Nanobody mutants against FosB

The target is the metallothiol transferase FosB.

Target sequence: MMIKGLYEAHLPVSDLKTSIAFYEKLGLTLAHENERVAFLWIEKGKSWLGIWKADMSTIPYHVATRHVAFQIKTSSIEQIKAWLIEKGISIHPMFGFSEEKQPLVLDNPPQFHAAIYFLDPDENLLECMAPLELDTEENYDIMAYKDWDRKKNPFID

Starting nanobody, numbered sequentially along the chain: AVQLQASGGGFVQPGGSLRLSCAASGFTFDNAIMGWFRQAPGKEREFVSAISLLGGFTYYADSVKGRFTISRDNSKNTVYLQMNSLRAEDTATYYCAAREWLLGRGGNKEYWGQGTQVTVSS

This is the structural model for those sequences.
Amino acid sequence: MMIKGLYEAHLPVSDLKTSIAFYEKLGLTLAHENERVAFLWIEKGKSWLGIWKADMSTIPYHVATRHVAFQIKTSSIEQIKAWLIEKGISIHPMFGFSEEKQPLVLDNPPQFHAAIYFLDPDENLLECMAPLELDTEENYDIMAYKDWDRKKNPFID
Amino acid sequence: AVQLQASGGGFVQPGGSLRLSCAASGFTFDNAIMGWFRQAPGKEREFVSAISLLGGFTYYADSVKGRFTISRDNSKNTVYLQMNSLRAEDTATYYCAAREWLLGRGGNKEYWGQGTQVTVSS
Repeated sequence: MMIKGLYEAHLPVSDLKTSIAFYEKLGLTLAHENERVAFLWIEKGKSWLGIWKADMSTIPYHVATRHVAFQIKTSSIEQIKAWLIEKGISIHPMFGFSEEKQPLVLDNPPQFHAAIYFLDPDENLLECMAPLELDTEENYDIMAYKDWDRKKNPFID
Repeated sequence: AVQLQASGGGFVQPGGSLRLSCAASGFTFDNAIMGWFRQAPGKEREFVSAISLLGGFTYYADSVKGRFTISRDNSKNTVYLQMNSLRAEDTATYYCAAREWLLGRGGNKEYWGQGTQVTVSS
């Protein structure tokens, strides 16, 4: 296939310095900056996030333009919440599930994955997501990852 | 059940002020964009103001900019509209509305309150 992956995504921000500091806490590294935009590597040489200075009052607040999800390793699902909280990032409630219940498991055919939700300084919606293996053909409603993991182990109440 | 209970309307002289409140229940308030709309008799409902999930950004119709201020208190599940320098043209039933962010799962749900009457007359 000629297309190999997603190279860049973009979000609007009100203040470049504030947002650069925020995304650097997430492990992104500043690649380029001028007075209007900064690009931060998600994976150096392969993918980056562009953050663009904007008057937020002129930008529609829509999930299609104010929403990015980052991939994490499946092995990191159980640590991601503590990692975010350690960095001073609050978990944002989603689908009626508060911070206590996240990460969540979502059955979005053809995909099954975990996700945890939070906001950047300009209330852009961010996610950390990892794929999960589905052992059965069962459909699942959204649930807490810890509850889904317990259902897989019949010896845990 | 979702409820949006608007209050604080009344009669006021031109140039006066009123503060509307809307108490919300039955949905995740912190994950909803909150807004105010109004409808005068014989007219279509029109947008007045909206506020982002945590109150970081606000939106105003041109007709109310500089006179009205929207705010929210997520600890009380309440959105407010401070209305200053009121004019006869502001006379309407004011409705609070919510749009919950559900990322396409069942659509983005919108909820509407029953409204509160504001009458600006000498």

All structures and binding effects here are computed, not measured, and may be mistaken.

Problem: What happens when the nanobody has aspartate in place of Thr28 and isoleucine in place of Trp101?

Solution: Computed binding goes down sharply. In the starting design, Thr28 in CDR1 touches target Pro93, and Trp101 in CDR3 lies against target Tyr61, Val63 and Leu125. The mutant has no reliable docking position. Isoleucine probably cannot cover that patch as the broad indole ring does, though either edit could be responsible.

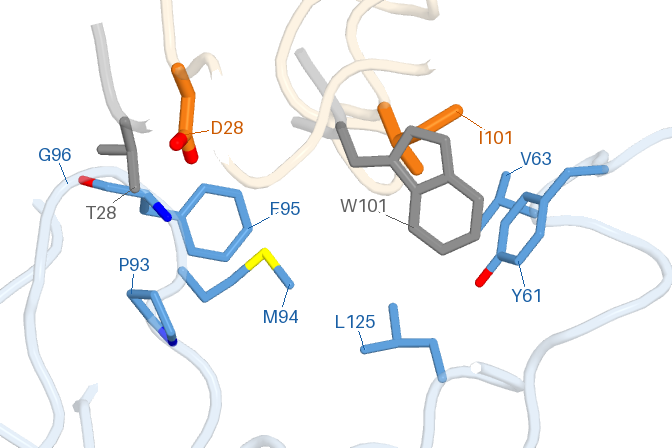
Edits to Asp28 and Ile101 near target Pro93, Tyr61 and Val63, with old side chains gray, new ones orange and target residues blue. Only one of the repeated predictions is pictured each time, with dashes for its possible hydrogen bonds; the text follows the consensus of the predictions, so the two can differ.

Problem: How does glutamate in place of Asp30, with glycine in place of Leu103, compare with the start?

Solution: The pair is predicted to be severely damaging. Asp30 in CDR1 only grazes the target, but Leu103 in CDR3 nestles among target Val63, His67, Met94, Phe95, Tyr117 and Leu125. Glycine would leave this largely hydrophobic pocket empty, a likely reason that no convincing complex emerges.

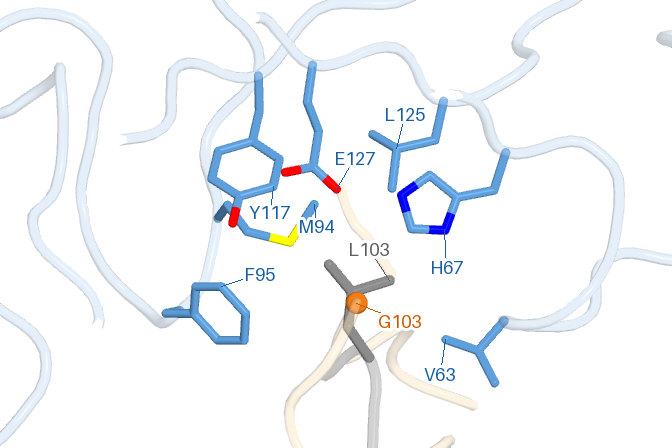
Glycine in place of Leu103, among target Val63, Met94, Tyr117 and Leu125.

Problem: What about phenylalanine in place of both Leu54 and Leu103?

Solution: The modelled interface deteriorates greatly. Leu54 in CDR2 rests against target Leu119 and Glu123, and its backbone hydrogen-bonds to that glutamate. The mutant cannot be placed with confidence. Both edits preserve hydrophobicity, so the rigid rings may be too bulky at one site or both.

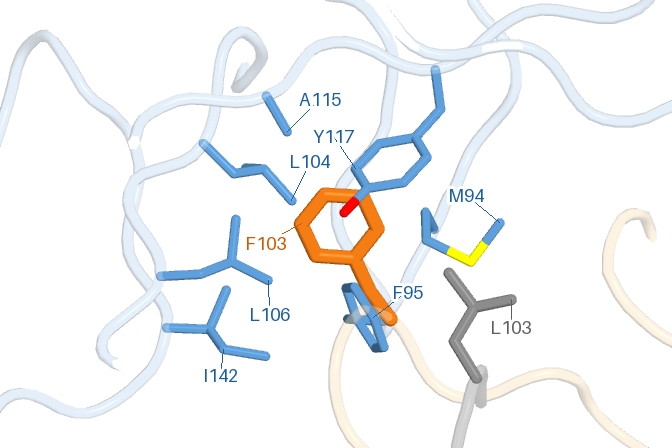
Phenylalanine in place of Leu103, overlaid on the earlier pose near target Met94, Phe95 and Tyr117.

Problem: What follows from leucine in place of Asn31 and aspartate in place of Phe57?

Solution: These edits are predicted to destabilize the complex strongly, leaving its arrangement uncertain. Asn31 in CDR1 hydrogen-bonds to target His92, which a leucine side chain cannot do. Phe57 in CDR2 leans on target Met56 and Glu123, where aspartate would offer less nonpolar surface and might be repelled by the glutamate.

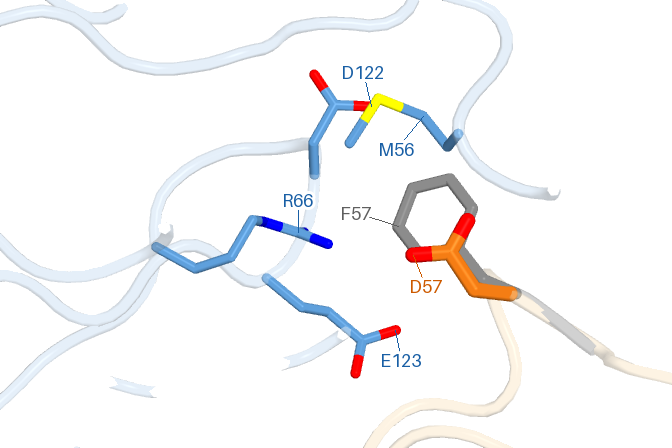
Aspartate in place of Phe57, overlaid on the earlier pose beside target Met56, Asp122 and Glu123.

Problem: How does a mutant fare with glutamine in place of Gly55 and phenylalanine in place of Thr58?

Solution: Computed binding goes down steeply, and no dependable pose is found. These CDR2 residues originally just skim target Glu123 and Ser57, respectively, so lost contacts explain little. The loop may need glycine's backbone flexibility.

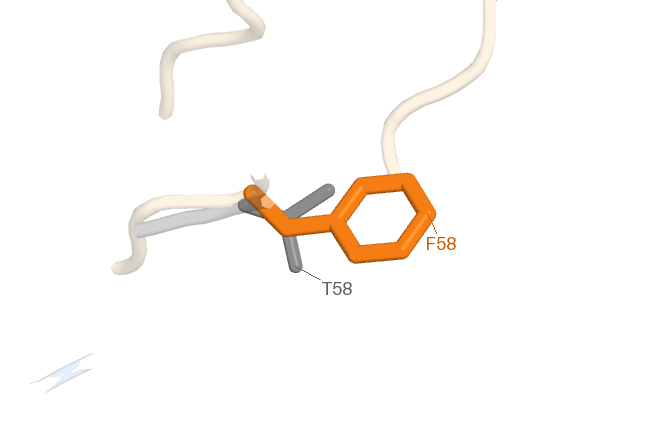
Phenylalanine in place of Thr58, overlaid on the earlier pose, with no target residue near enough to draw.

Problem: What is the effect of threonine in place of Ser52 and histidine in place of Phe57?

Solution: The modelled interface improves, and this mutant becomes the best design so far. Thr52 in CDR2 keeps serine's contact with target Tyr61 and its hydrogen bond to target Glu123. His57 stays against target Met56 but trades contact with Glu123 for contact and a hydrogen bond with target Asp122. A ring that can donate a hydrogen bond plausibly suits this acidic loop, although threonine may contribute too.

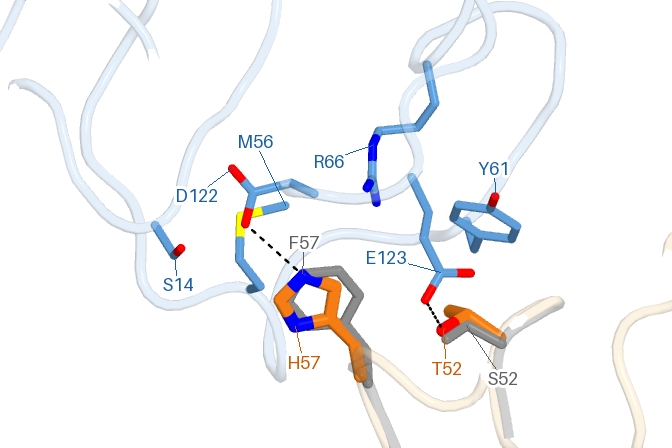
Edits to Thr52 and His57, beside target Met56, Tyr61, Asp122 and Glu123.

Problem: With Thr52 and His57 carried forward, what do leucine in place of Thr28 and isoleucine in place of Leu103 do?

Solution: They are predicted to be damaging. Leu28 still meets target Pro93. Ile103 remains in the pocket but loses target Phe95, while binder Arg105 loses target Leu106 and gains a hydrogen bond to the backbone of target Asp107. Isoleucine branches closer to the backbone and may fill the pocket less well.

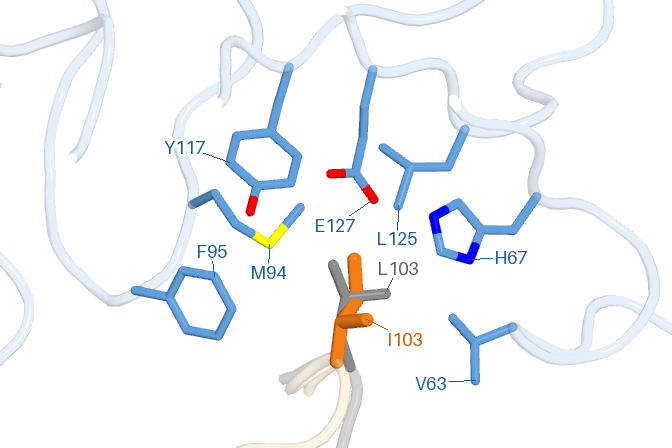
Isoleucine in place of Leu103, among target Val63, Met94, Phe95 and Tyr117.

Problem: What about valine in place of Leu102 and phenylalanine in place of Leu103?

Solution: Computed binding goes down. Leu102 in CDR3 contacts target Phe95, whereas valine merely brushes target Val63. Phe103 lacks leucine's contacts with target Phe95 and Tyr117, and binder Arg105 leaves target Phe95 and Leu106. Poorer coverage of Phe95 is a reasonable explanation.

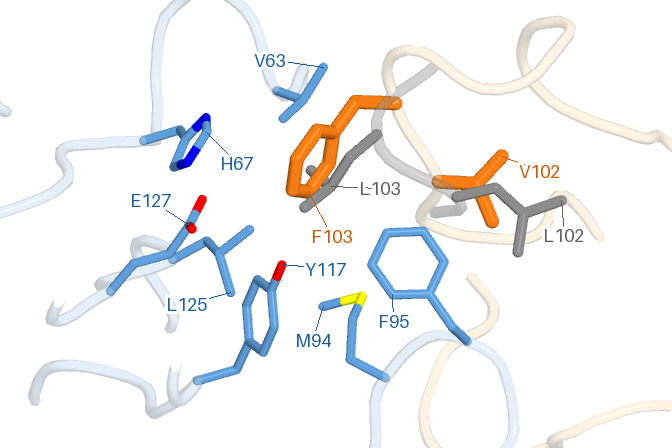
Edits to Val102 and Phe103, near target Val63, Phe95 and Tyr117.

Problem: What happens with tyrosine in place of Gly55 and lysine in place of Gly56?

Solution: The pair is predicted to destabilize the complex severely. Both glycines lie by target Glu123, to which Gly56 makes a backbone hydrogen bond. The mutant has no trustworthy pose, perhaps because a large side chain distorts this part of CDR2.

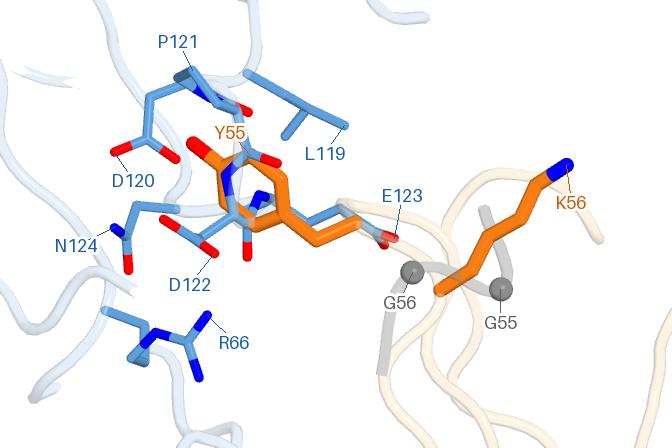
Edits to Tyr55 and Lys56, overlaid on the earlier pose near target Pro121, Asp122 and Glu123.

Problem: What if lysine in place of Gly56 comes with valine in place of Asp30?

Solution: This combination is predicted to be advantageous and becomes the best design so far. Val30 settles against target His92 and Pro93, which aspartate hardly reaches. Lys56 retains the backbone hydrogen bond to target Glu123 and also lies against that residue, where a positive charge may be welcome. Either edit could supply the gain, but the result points to Tyr55 as the likelier trouble in the previous mutant.

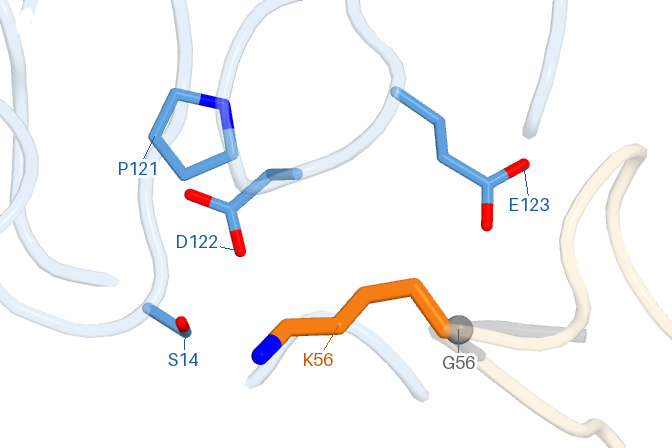
Lysine in place of Gly56, beside target Pro121, Asp122 and Glu123.

Problem: With Val30 and Lys56 also kept, what follows from serine in place of Thr52 and tyrosine in place of His57?

Solution: The modelled interface deteriorates sharply. Ser52 keeps the hydrogen bond to target Glu123 but loses contact with target Tyr61. Tyr57 makes the same contacts as histidine, and Lys56 even gains a salt bridge to target Asp122 and a hydrogen bond to the backbone of target Pro121. The contacts do not explain so large a decline.

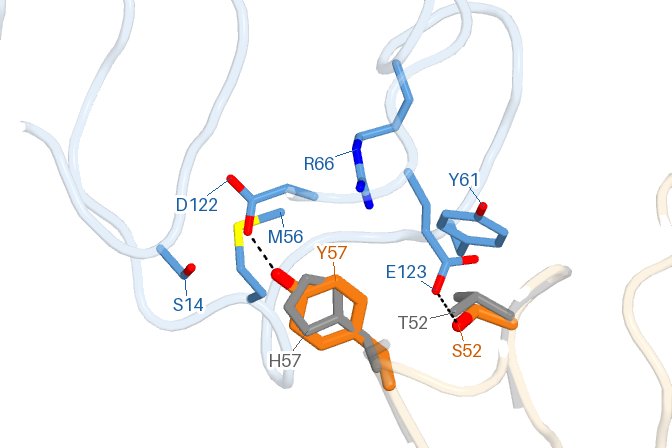
Edits to Ser52 and Tyr57, beside target Met56, Tyr61, Asp122 and Glu123.

Problem: How do isoleucine in place of Leu53 and phenylalanine in place of Tyr59 fare?

Solution: These CDR2 edits are predicted to destabilize the complex. Ile53 preserves leucine's contacts with target Tyr61, His92 and Glu123 and adds Leu119. Phe59 still touches target Ser57 but loses target Tyr61 and the hydrogen bond to the backbone of target Ile59. The missing hydroxyl seems the more probable cause.

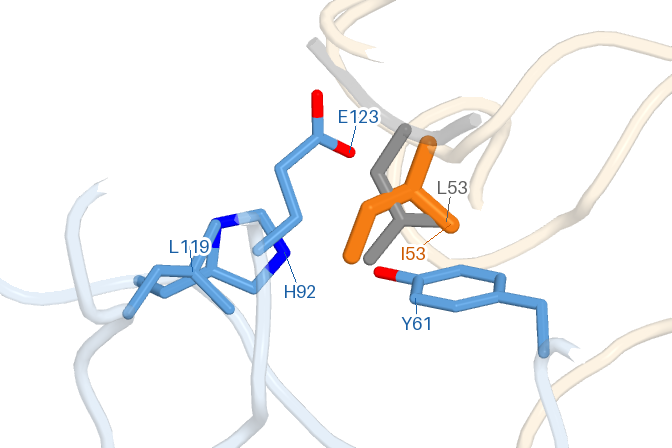
Isoleucine in place of Leu53, among target Tyr61, His92, Leu119 and Glu123.

Problem: What results from leucine in place of Ile33 and aspartate in place of Leu54?

Solution: Computed binding goes down a long way, with no credible docked structure. Ile33 in CDR1 normally touches target Tyr61, a fit that leucine could alter. Asp54 would put a negative charge against the target's hydrophobic Leu119 and acidic Glu123, which looks the greater mismatch.

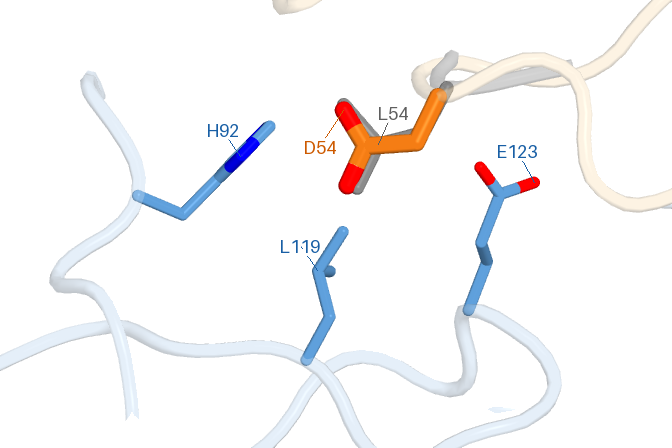
Aspartate in place of Leu54, near target His92, Leu119 and Glu123.

Problem: What about histidine in place of Val30 and leucine in place of Tyr59?

Solution: The modelled interface deteriorates. His30 keeps target Pro93 but loses His92. Leu59 scarcely reaches target Ser57 and gives up both the contact with target Tyr61 and the hydrogen bond to target Ile59. Losses at both sites may matter.

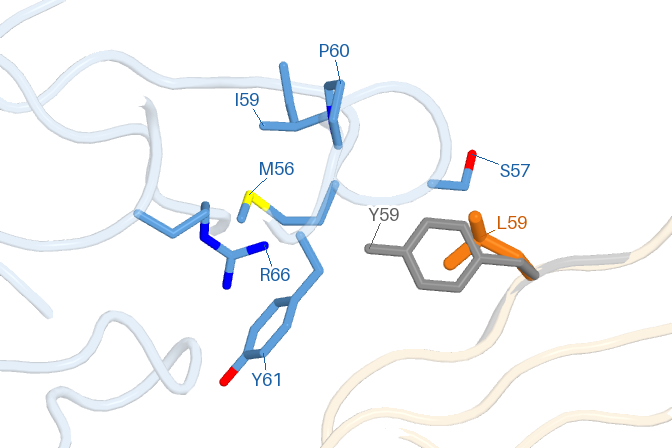
Leucine in place of Tyr59, near target Ser57, Ile59 and Tyr61.

Problem: What is the effect of aspartate in place of Asn31 and asparagine in place of Tyr59?

Solution: The edits are predicted to be highly damaging. Asp31 remains against target Met94 but loses the hydrogen bond to target His92, possibly because it lacks asparagine's amide donor. Asn59, though polar, appears too short to replace tyrosine and retains only a glancing contact with target Ser57.

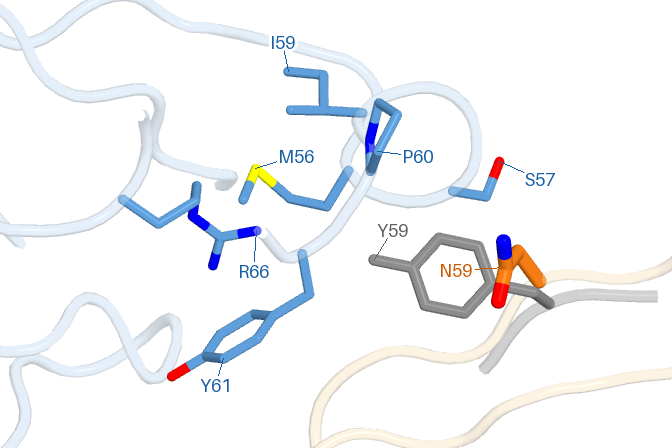
Asparagine in place of Tyr59, near target Ser57, Ile59 and Tyr61.

Problem: What happens with asparagine in place of Thr28 and aspartate in place of the nanobody's Asn108?

Solution: The pair is predicted to stabilize the complex, giving a new best design so far. Position 28 shifts its faint contacts from target Pro93 and Gly96 to Phe95 and Gly96, while position 108 in CDR3 has no lasting target contact before or after. Nearby, binder Val30 exchanges packing against target His92 for a backbone hydrogen bond to it, and Asn31 gains a hydrogen bond to the backbone of target Pro93. The benefit may therefore be indirect, through the seating of CDR1.

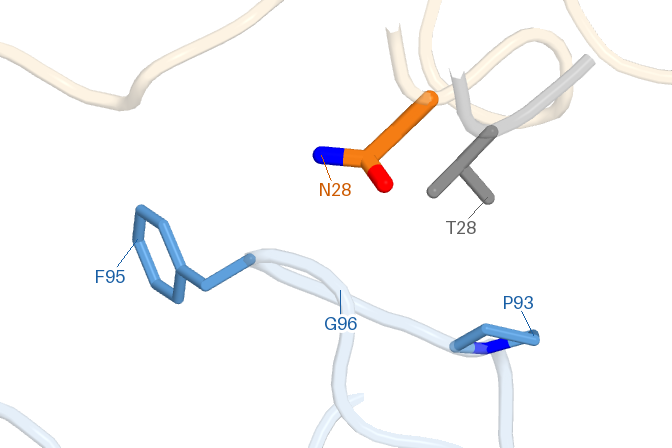
Asparagine in place of Thr28, near target Pro93, Phe95 and Gly96.

Problem: With Asn28 and Asp108 retained, what do phenylalanine in place of Asn31 and glutamine in place of Tyr59 do?

Solution: Computed binding goes down. Phe31 touches target Met94 and Leu125 but forfeits the hydrogen bonds to target His92 and Pro93, and binder Trp101 loses Leu125. Gln59 preserves the hydrogen bond to target Ile59 but not the contact with target Tyr61, suggesting that tyrosine's ring counts as well as its hydroxyl.

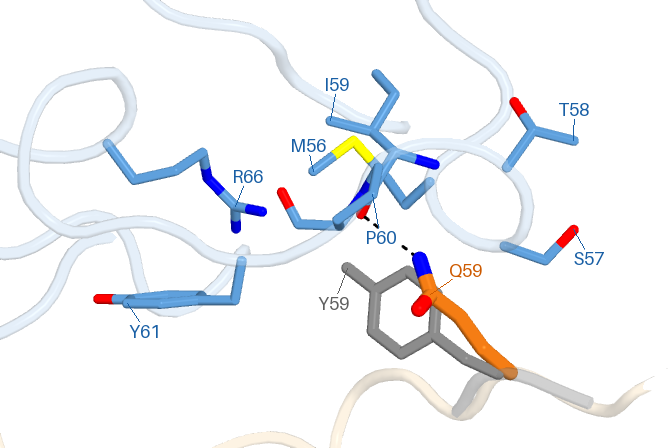
Glutamine in place of Tyr59, near target Ser57, Ile59 and Tyr61.

The best design overall carries Asn28, Val30, Thr52, Lys56, His57 and Asp108, with a confidently modelled interface and computed binding far above that of the start.

Its sequence: AVQLQASGGGFVQPGGSLRLSCAASGFNFVNAIMGWFRQAPGKEREFVSAITLLGKHTYYADSVKGRFTISRDNSKNTVYLQMNSLRAEDTATYYCAAREWLLGRGGDKEYWGQGTQVTVSS

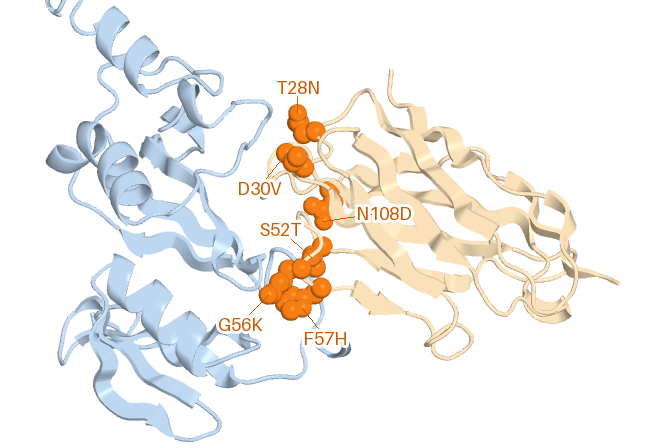
The whole final complex, with FosB pale blue, the nanobody pale orange and side chains that differ from the start as orange spheres.

Against FosB, the predictions favor well-fitted hydrophobic side chains in CDR3: Trp101 over target Tyr61, Val63 and Leu125, and Leu103 in the pocket lined by target Met94, Phe95 and Tyr117, with the long Arg105 side chain also covering Phe95. In CDR2, they favor hydrogen bonds to target Glu123 from Thr52 and the backbone of residues 53 to 56, with a nonpolar Leu54, a flexible Gly55, and Lys56 and His57 facing the target's acidic loop. Tyr59 supplies both a ring and a hydrogen bond. In CDR1, they favor a compact Val30 and the amide of Asn31 beside target His92 and Pro93.

The predictions argue against emptying or reshaping the Leu103 site, shrinking Trp101, placing acids at 54 or 57, enlarging Gly55, and replacing Asn31 or Tyr59. Because the edits come in pairs, each preference at a single position remains an inference.